User: The target is a bacterial HTH hxlR-type domain-containing protein: MERTSFAQMRCSLARGLDMIGDWWSPLIIRDLFLNLTHFDELVEDLGISRNLLTRRLKSLITNGIVERVAYQQRPVRYAYRLTTAGRDLVPAILALTAWGDRWARPREGSPILFVHESCGHQFEPTVTCSVCAAAISAEAVKPVPGPGGAAKPGTMLVAERLRAARPHKPVA

The starting design is an 83-residue minibinder: MRKFFSDDDLEVDDDDEELMSLMFDAFPGEDIEKYAKFARQPKTAKEALKLAEKLFPDEDDQEFALLFYKFAKSGKLDEYLKQ

The predicted pose of the binder on its target:
Amino acid sequence: MERTSFAQMRCSLARGLDMIGDWWSPLIIRDLFLNLTHFDELVEDLGISRNLLTRRLKSLITNGIVERVAYQQRPVRYAYRLTTAGRDLVPAILALTAWGDRWARPREGSPILFVHESCGHQFEPTVTCSVCAAAISAEAVKPVPGPGGAAKPGTMLVAERLRAARPHKPVA
Amino acid sequence: MRKFFSDDDLEVDDDDEELMSLMFDAFPGEDIEKYAKFARQPKTAKEALKLAEKLFPDEDDQEFALLFYKFAKSGKLDEYLKQ
Repeated sequence: MERTSFAQMRCSLARGLDMIGDWWSPLIIRDLFLNLTHFDELVEDLGISRNLLTRRLKSLITNGIVERVAYQQRPVRYAYRLTTAGRDLVPAILALTAWGDRWARPREGSPILFVHESCGHQFEPTVTCSVCAAAISAEAVKPVPGPGGAAKPGTMLVAERLRAARPHKPVA
Repeated sequence: MRKFFSDDDLEVDDDDEELMSLMFDAFPGEDIEKYAKFARQPKTAKEALKLAEKLFPDEDDQEFALLFYKFAKSGKLDEYLKQ
């Protein structure tokens, strides 16, 4: 089966999804964040096959999301860990987990809760504006044309419609 | 994945070396042996492709076996087997 290539897509979401690859990868990244850093721990926790885990780790390493460190030489054994790019993805994965807790909740409730170390509270992540820190909702976002906008796969109509949109008044 | 597998294209690159290294972590001890035994059986890339499909129902196993054949033909397999 052929995997859809996003190589010609302009949108950052499609390009980010291409680096992630598939639905196993966010789960692998989560487990690395939770300090399950050895191959056998990932197999045991996720129930993923050794064959598939090998290929996913290779892809995540190639894409600069995961790195490996030898901790034994004979035979060689590795611990896997997130790079800066991999760690930067963790808040997004936690937000997706929170969404899953609301809309696809296990019957017994969330299996893992998170405490924000800075304030000491159990928390649910929110997405906030980098300028004013206010929470972002779907209703409070207006897209505008960016410098990379072009009629390319993934933005064929969106780029045209954004250019047609007038500069807007600031909203409250 | 197999569209460019031929004896003229058996040069080992950095991606191949990284995958080989990961396999020794993924398949510790005797688990690696099925691929090592495969590596020395076929004499040509065409034979390797046919034999891999015959011996390994799982496509990932086929790719791993073909990687070992590639390392055997390039002369690099023994250095990994001695680790």

Where do they meet?

Reply: The binder's first helix lies along target T54, K58 and I61, reaching F39 and strand residues R68, R77, Y78 and Y80. Its fourth helix meets target N51 and R55. All structures and binding effects here are computed and would need experimental confirmation.

User: As a first step, is D25→R, P28→D and L49→E in the binder a predicted upgrade?

Reply: No, a large downgrade, with no reliable pose. Binder D25 forms a salt bridge with target R77 and hydrogen bonds with Y78's backbone and Y80. Arginine could repel R77, though this step doesn't isolate that mutation.

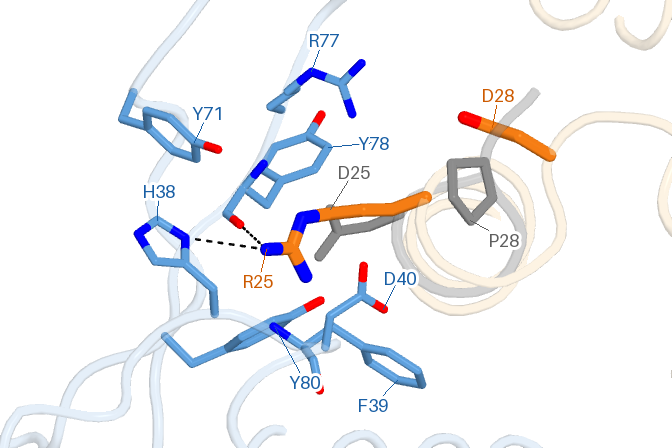
D25→R and P28→D near target R77, Y78 and Y80, with old side chains gray, new ones orange and target residues blue. Throughout, dashed lines are the polar contacts of just the one model drawn; the text goes by what most predictions agree on, which may be fewer bonds.

User: Should L22→E, A26→I and F64→N bind better or worse?

Reply: Far worse, and the model cannot settle on a placement. Binder L22 rests against target K58, I61, R68 and Y80, and F64 against N51, T54 and R55. Making both polar plausibly sacrifices that packing.

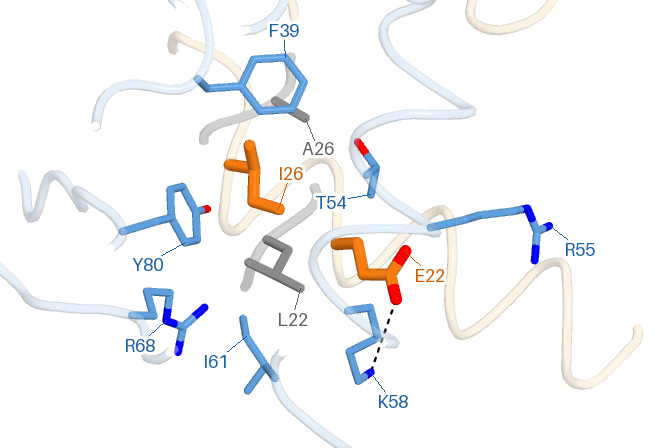
L22→E and A26→I near target F39, K58 and I61.

User: Is L19→M, D60→N and F64→Y expected to bind more or less avidly?

Reply: Less avidly. Binder Y64 adds hydrogen bonds to the target backbone, but N60 trades the salt bridge with target R55 for a hydrogen bond, and D25 loses its bridge to R77. The lost charge pairs may outweigh the gains.

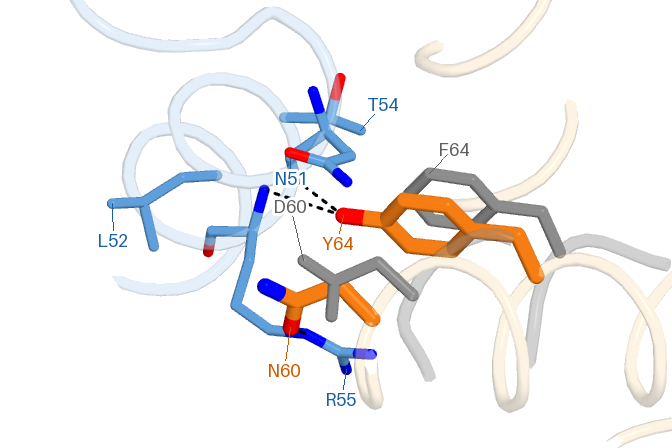
F64→Y and D60→N beside target N51 and R55.

User: Could E18→L tighten the modelled hold?

Reply: Yes, and it becomes the best design so far. Both side chains touch target K58 and I61, but leucine probably suits isoleucine and the hydrocarbon stem of lysine better than a charged group does.

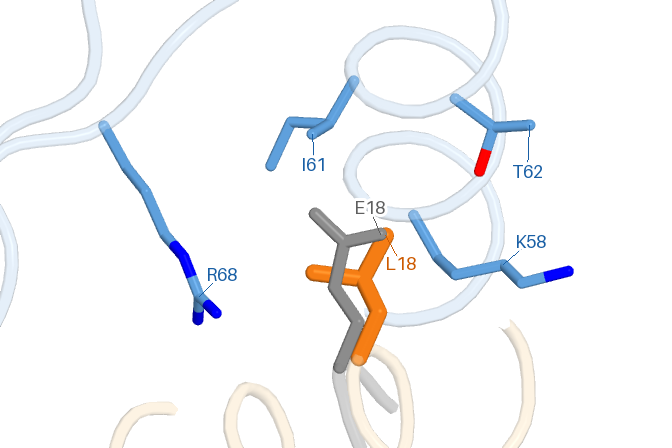
E18→L beside target K58 and I61.

User: Do F24→M, D58→S and E59→L, added to that, weaken predicted binding?

Reply: Yes, greatly. Binder D58 hydrogen-bonds to target N51, which serine only grazes, and binder L22 loses touch with target R68. The other two positions had little contact, so the interface only partly explains the drop.

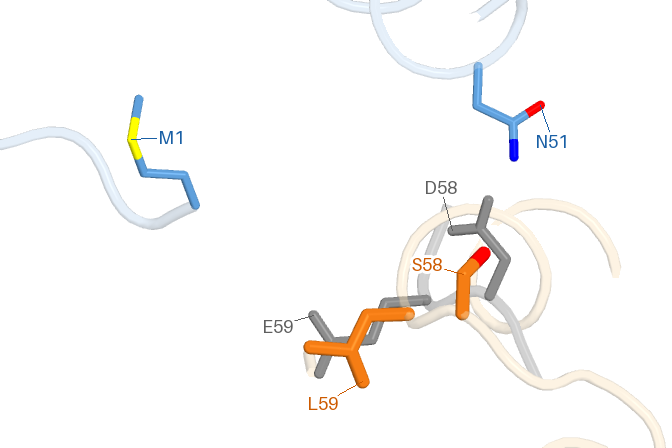
D58→S and E59→L with target M1 and N51.

User: Is L22→V predicted to bind less well than the best design so far?

Reply: Yes, less well. Leucine reaches target K58, I61, R68 and Y80, whereas valine meets only T54. It seems too short to fill this space.

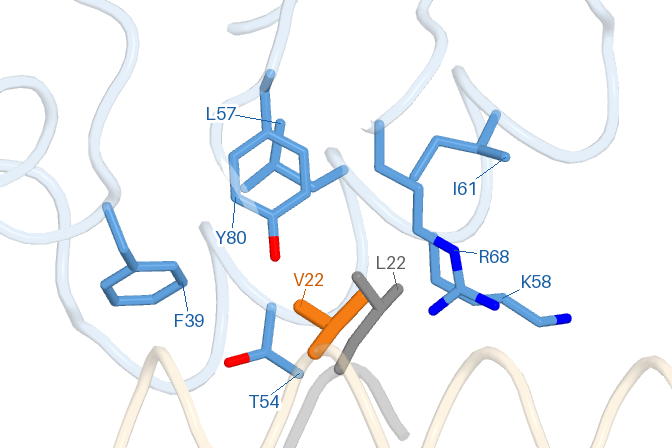
L22→V among target T54, K58, I61 and Y80.

User: Is L22→I, A26→G and D31→E a computed upgrade?

Reply: Yes, and all three carry forward. Binder I22 nestles against target F39, T54, L57 and K58, suggesting a good hydrophobic fit. G26 keeps the backbone hydrogen bond to target R50, and binder P28 now leans on that arginine. E31 makes no lasting contact. No one mutation can take the credit.

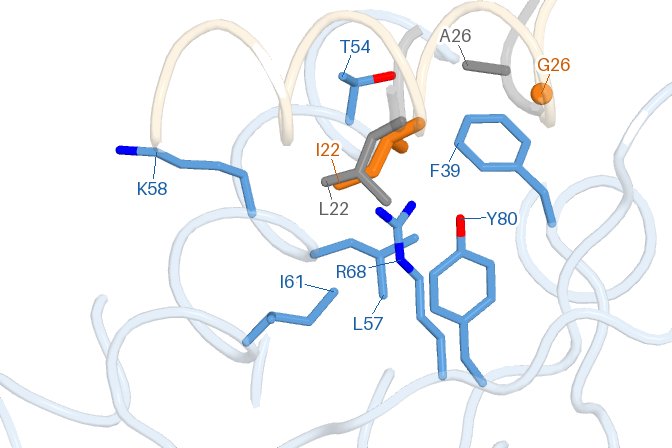
L22→I and A26→G near target F39, T54, L57 and K58.

User: Would L18→M, F24→Y, G26→F and F27→Y bind better or worse in the model?

Reply: Far worse. Binder F26 touches target F39 and Y80, and Y27 gains hydrogen bonds around R50 and N51. However, G26's bond to target R50 disappears, binder I22 loses L57 and K58, and D25 loses Y78's backbone. The added bulk may push the helix out of place.

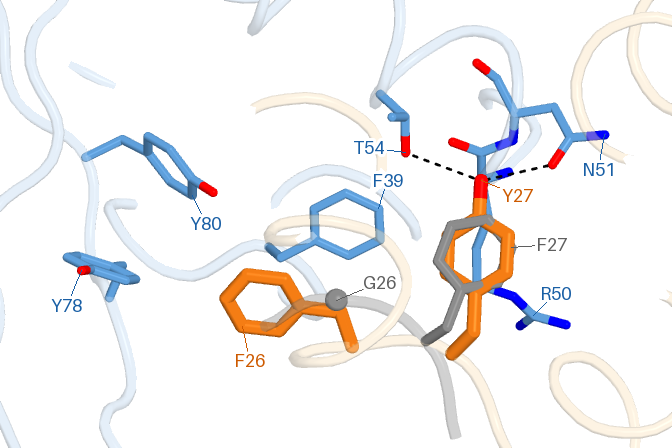
F27→Y and G26→F near target F39, R50 and N51.

User: Should D25→E bind more or less avidly?

Reply: Less avidly, by prediction. Glutamate keeps the charge and the hydrogen bond to target Y80, but loses R77 and the bond to Y78's backbone. One extra carbon apparently misplaces the carboxylate.

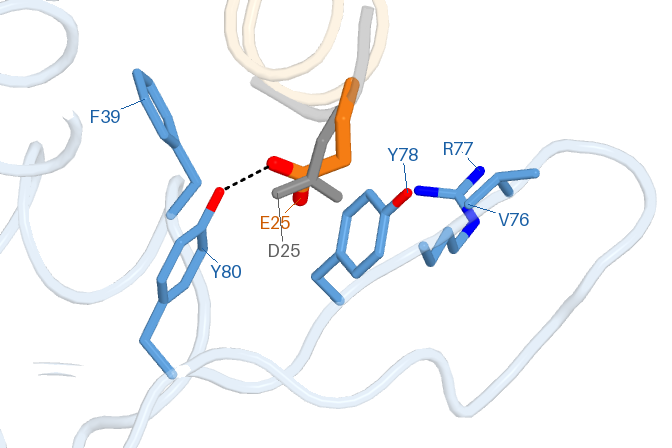
D25→E beside target R77, Y78 and Y80.

User: Could D15→N, L19→A, D25→Y and Q83→H give a tighter hold?

Reply: No, the predicted hold is much looser. Binder N15 cannot keep the salt bridge to target K58, A19 hardly reaches that lysine, and Y25 lies against Y78 without aspartate's hydrogen bonds. Both ends of the helix's grip seem to suffer.

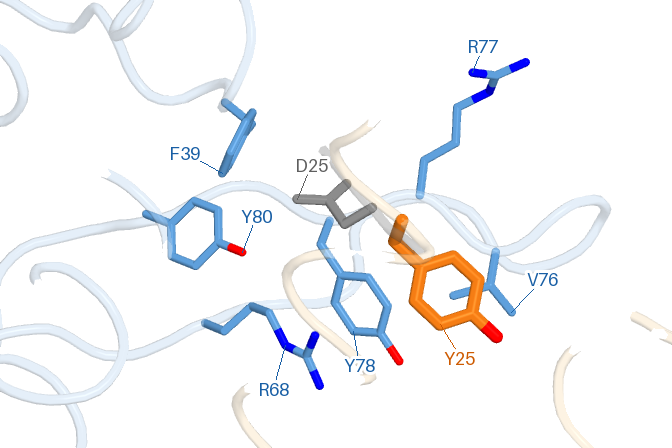
D25→Y near target Y78 and Y80.

User: Do L18→A, L19→M and D25→S weaken computed binding?

Reply: Yes, sharply. Binder A18 loses target I61, S25 keeps the bond to Y78's backbone but not Y80, and D15's salt bridge to K58 breaks. New contacts, including binder M19 with target T54, apparently cannot compensate.

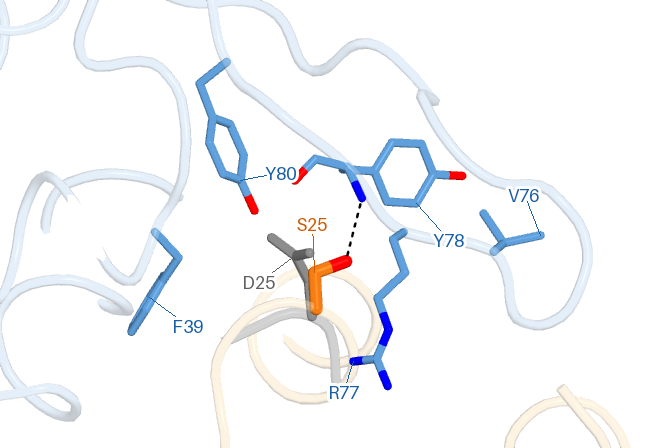
D25→S near target Y78 and Y80.

User: Is D25→R, G26→I and Q83→N expected to bind less well?

Reply: Yes, far less well, and no dependable complex emerges. Arginine again faces target R77, while isoleucine may crowd the spot where glycine's backbone bonds to target R50.

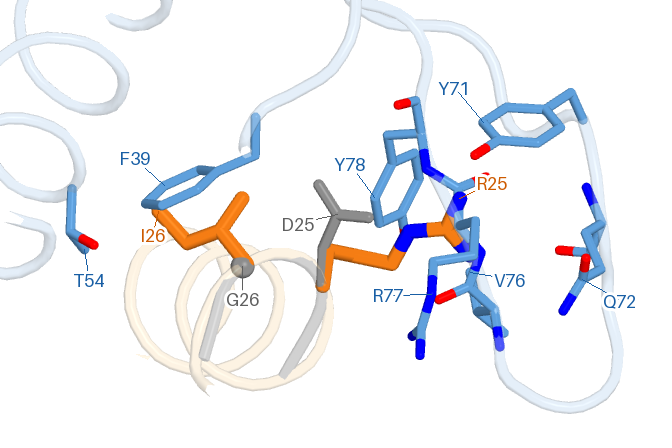
D25→R and G26→I laid onto the earlier design's pose, near target F39, R77 and Y78.

User: Is S21→L, D25→F, F64→H and Q83→W a predicted upgrade?

Reply: No, a steep downgrade, with the placement uncertain. Leucine cannot reproduce binder S21's hydrogen bond to target R68, nor phenylalanine D25's bonds to Y78 and Y80. Either loss could contribute.

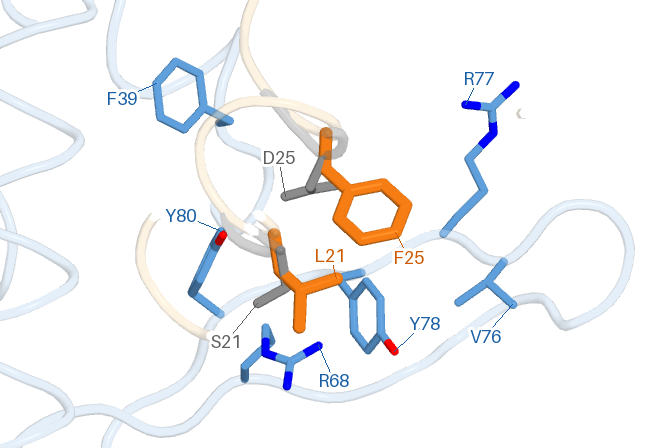
D25→F and S21→L near target R68, Y78 and Y80.

User: Do D15→H, L18→V, S21→E and I22→Y make modelled binding better or worse?

Reply: Much worse, again without a trustworthy pose. Binder D15's charge pairing with target K58 is removed, and tyrosine may be too large for I22's place beside target L57.

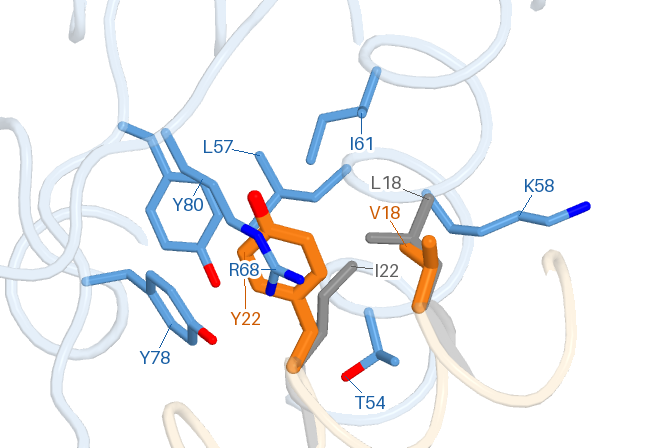
I22→Y and L18→V laid onto the earlier design's pose, near target L57, K58 and I61.

User: Is D61→G predicted to bind more or less avidly?

Reply: About equally, so it isn't kept. Binder D61's hydrogen bond to target N51 dwindles to a glancing contact, suggesting that this bond is dispensable.

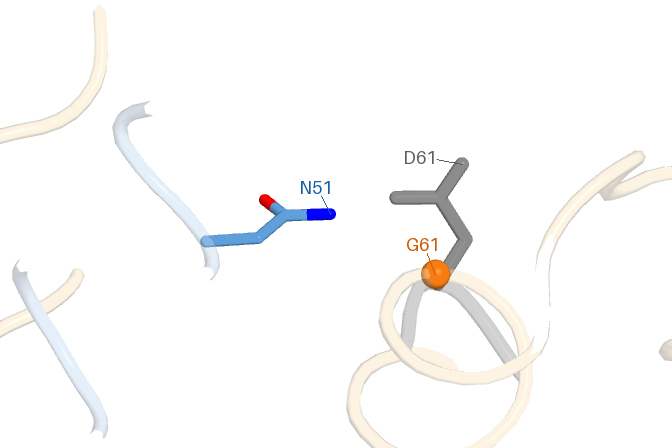
D61→G beside target N51.

User: Could D25→F, F27→W, P28→S and D61→V tighten the computed hold?

Reply: No, it loosens. Binder W27 adds contact with target F39 and a hydrogen bond to T54. But F25 only packs against target V76 and Y78, and binder positions 26 and 28 both let go of R50. The larger rings seem a poor exchange for those anchors.

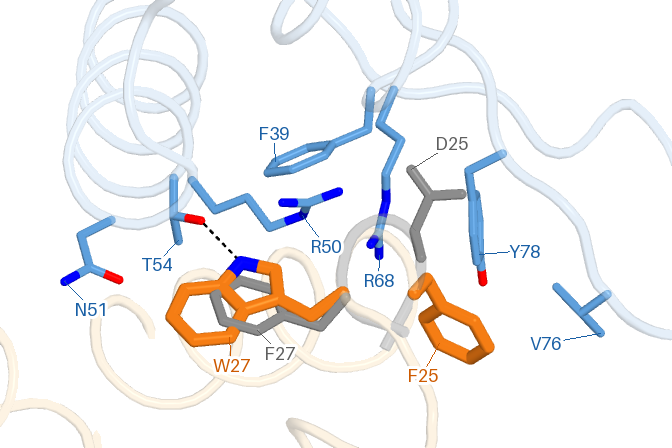
D25→F and F27→W near target F39, R50, T54 and Y78.

User: Do M23→A, F27→L, E63→D and F64→M weaken predicted binding?

Reply: No, they strengthen it, giving a new best design so far. Binder D63 forms a salt bridge with target R55, where E63 had no stable contact. L27 retains target R50, and M64 retains N51 and T54. Binder Y35 now bonds to target N51, L19 reaches R55 and D60 reaches L52. Smaller side chains may allow closer seating, though their separate effects are unknown.

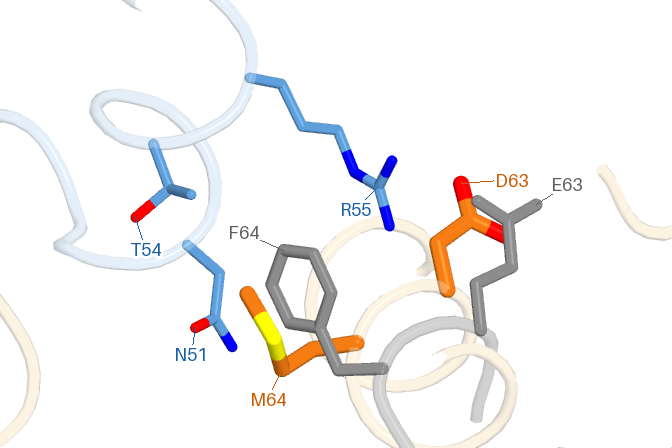
F64→M and E63→D beside target N51, T54 and R55.

User: Is L18→A, D61→F and Q83→L expected to bind less well than that?

Reply: Yes, far less well. Binder A18 keeps target K58 but loses I61, and F61 gives up the hydrogen bond to N51. Glycine tolerated losing that bond, so the lost leucine or phenylalanine's bulk seems a likelier cause.

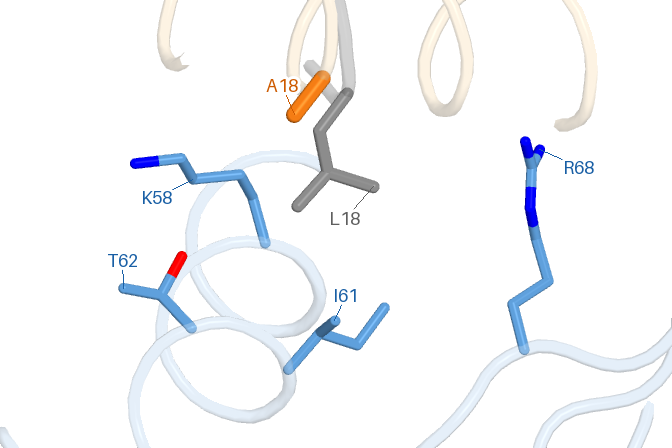
L18→A near target K58 and I61.

User: Which design comes out best overall?

Reply: The one carrying E18→L, L22→I, M23→A, A26→G, F27→L, D31→E, E63→D and F64→M. It is predicted to bind far better than the start, with a confidently modelled interface: MRKFFSDDDLEVDDDDELLMSIAFDGLPGEEIEKYAKFARQPKTAKEALKLAEKLFPDEDDQDMALLFYKFAKSGKLDEYLKQ

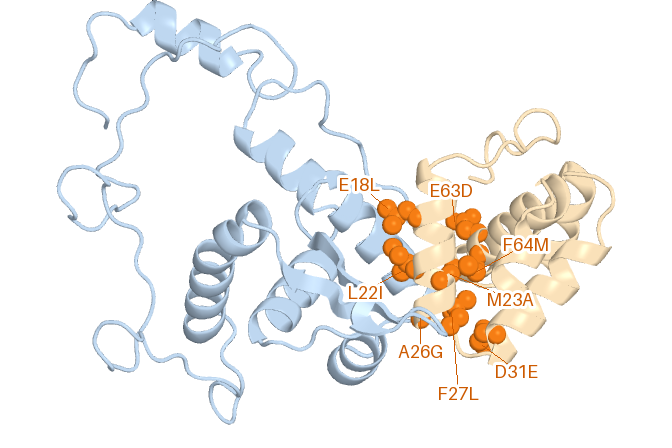
The final complex, target pale blue and binder pale orange, with side chains that differ from the start as orange spheres.

User: What does this target want from a binder?

Reply: The predictions favor hydrophobic packing flanked by well-placed acids. On the binder, that means leucine at 18 against target K58 and I61, isoleucine at 22 against F39, T54 and L57, and aspartate at 25 for R77, Y78 and Y80. Single mutations support leucine over glutamate at 18, more reach than valine at 22, and aspartate over glutamate at 25.

With support only from combined mutations, they also favor binder D15 and L19 at target K58, S21 at R68, G26, L27 and P28 around R50, D63 at R55, and M64 at N51 and T54.

They argue against replacing binder D25, shrinking L18 or putting bulk at 26. Extra hydrogen bonds or aromatic contacts do not appear to pay when established anchors are lost.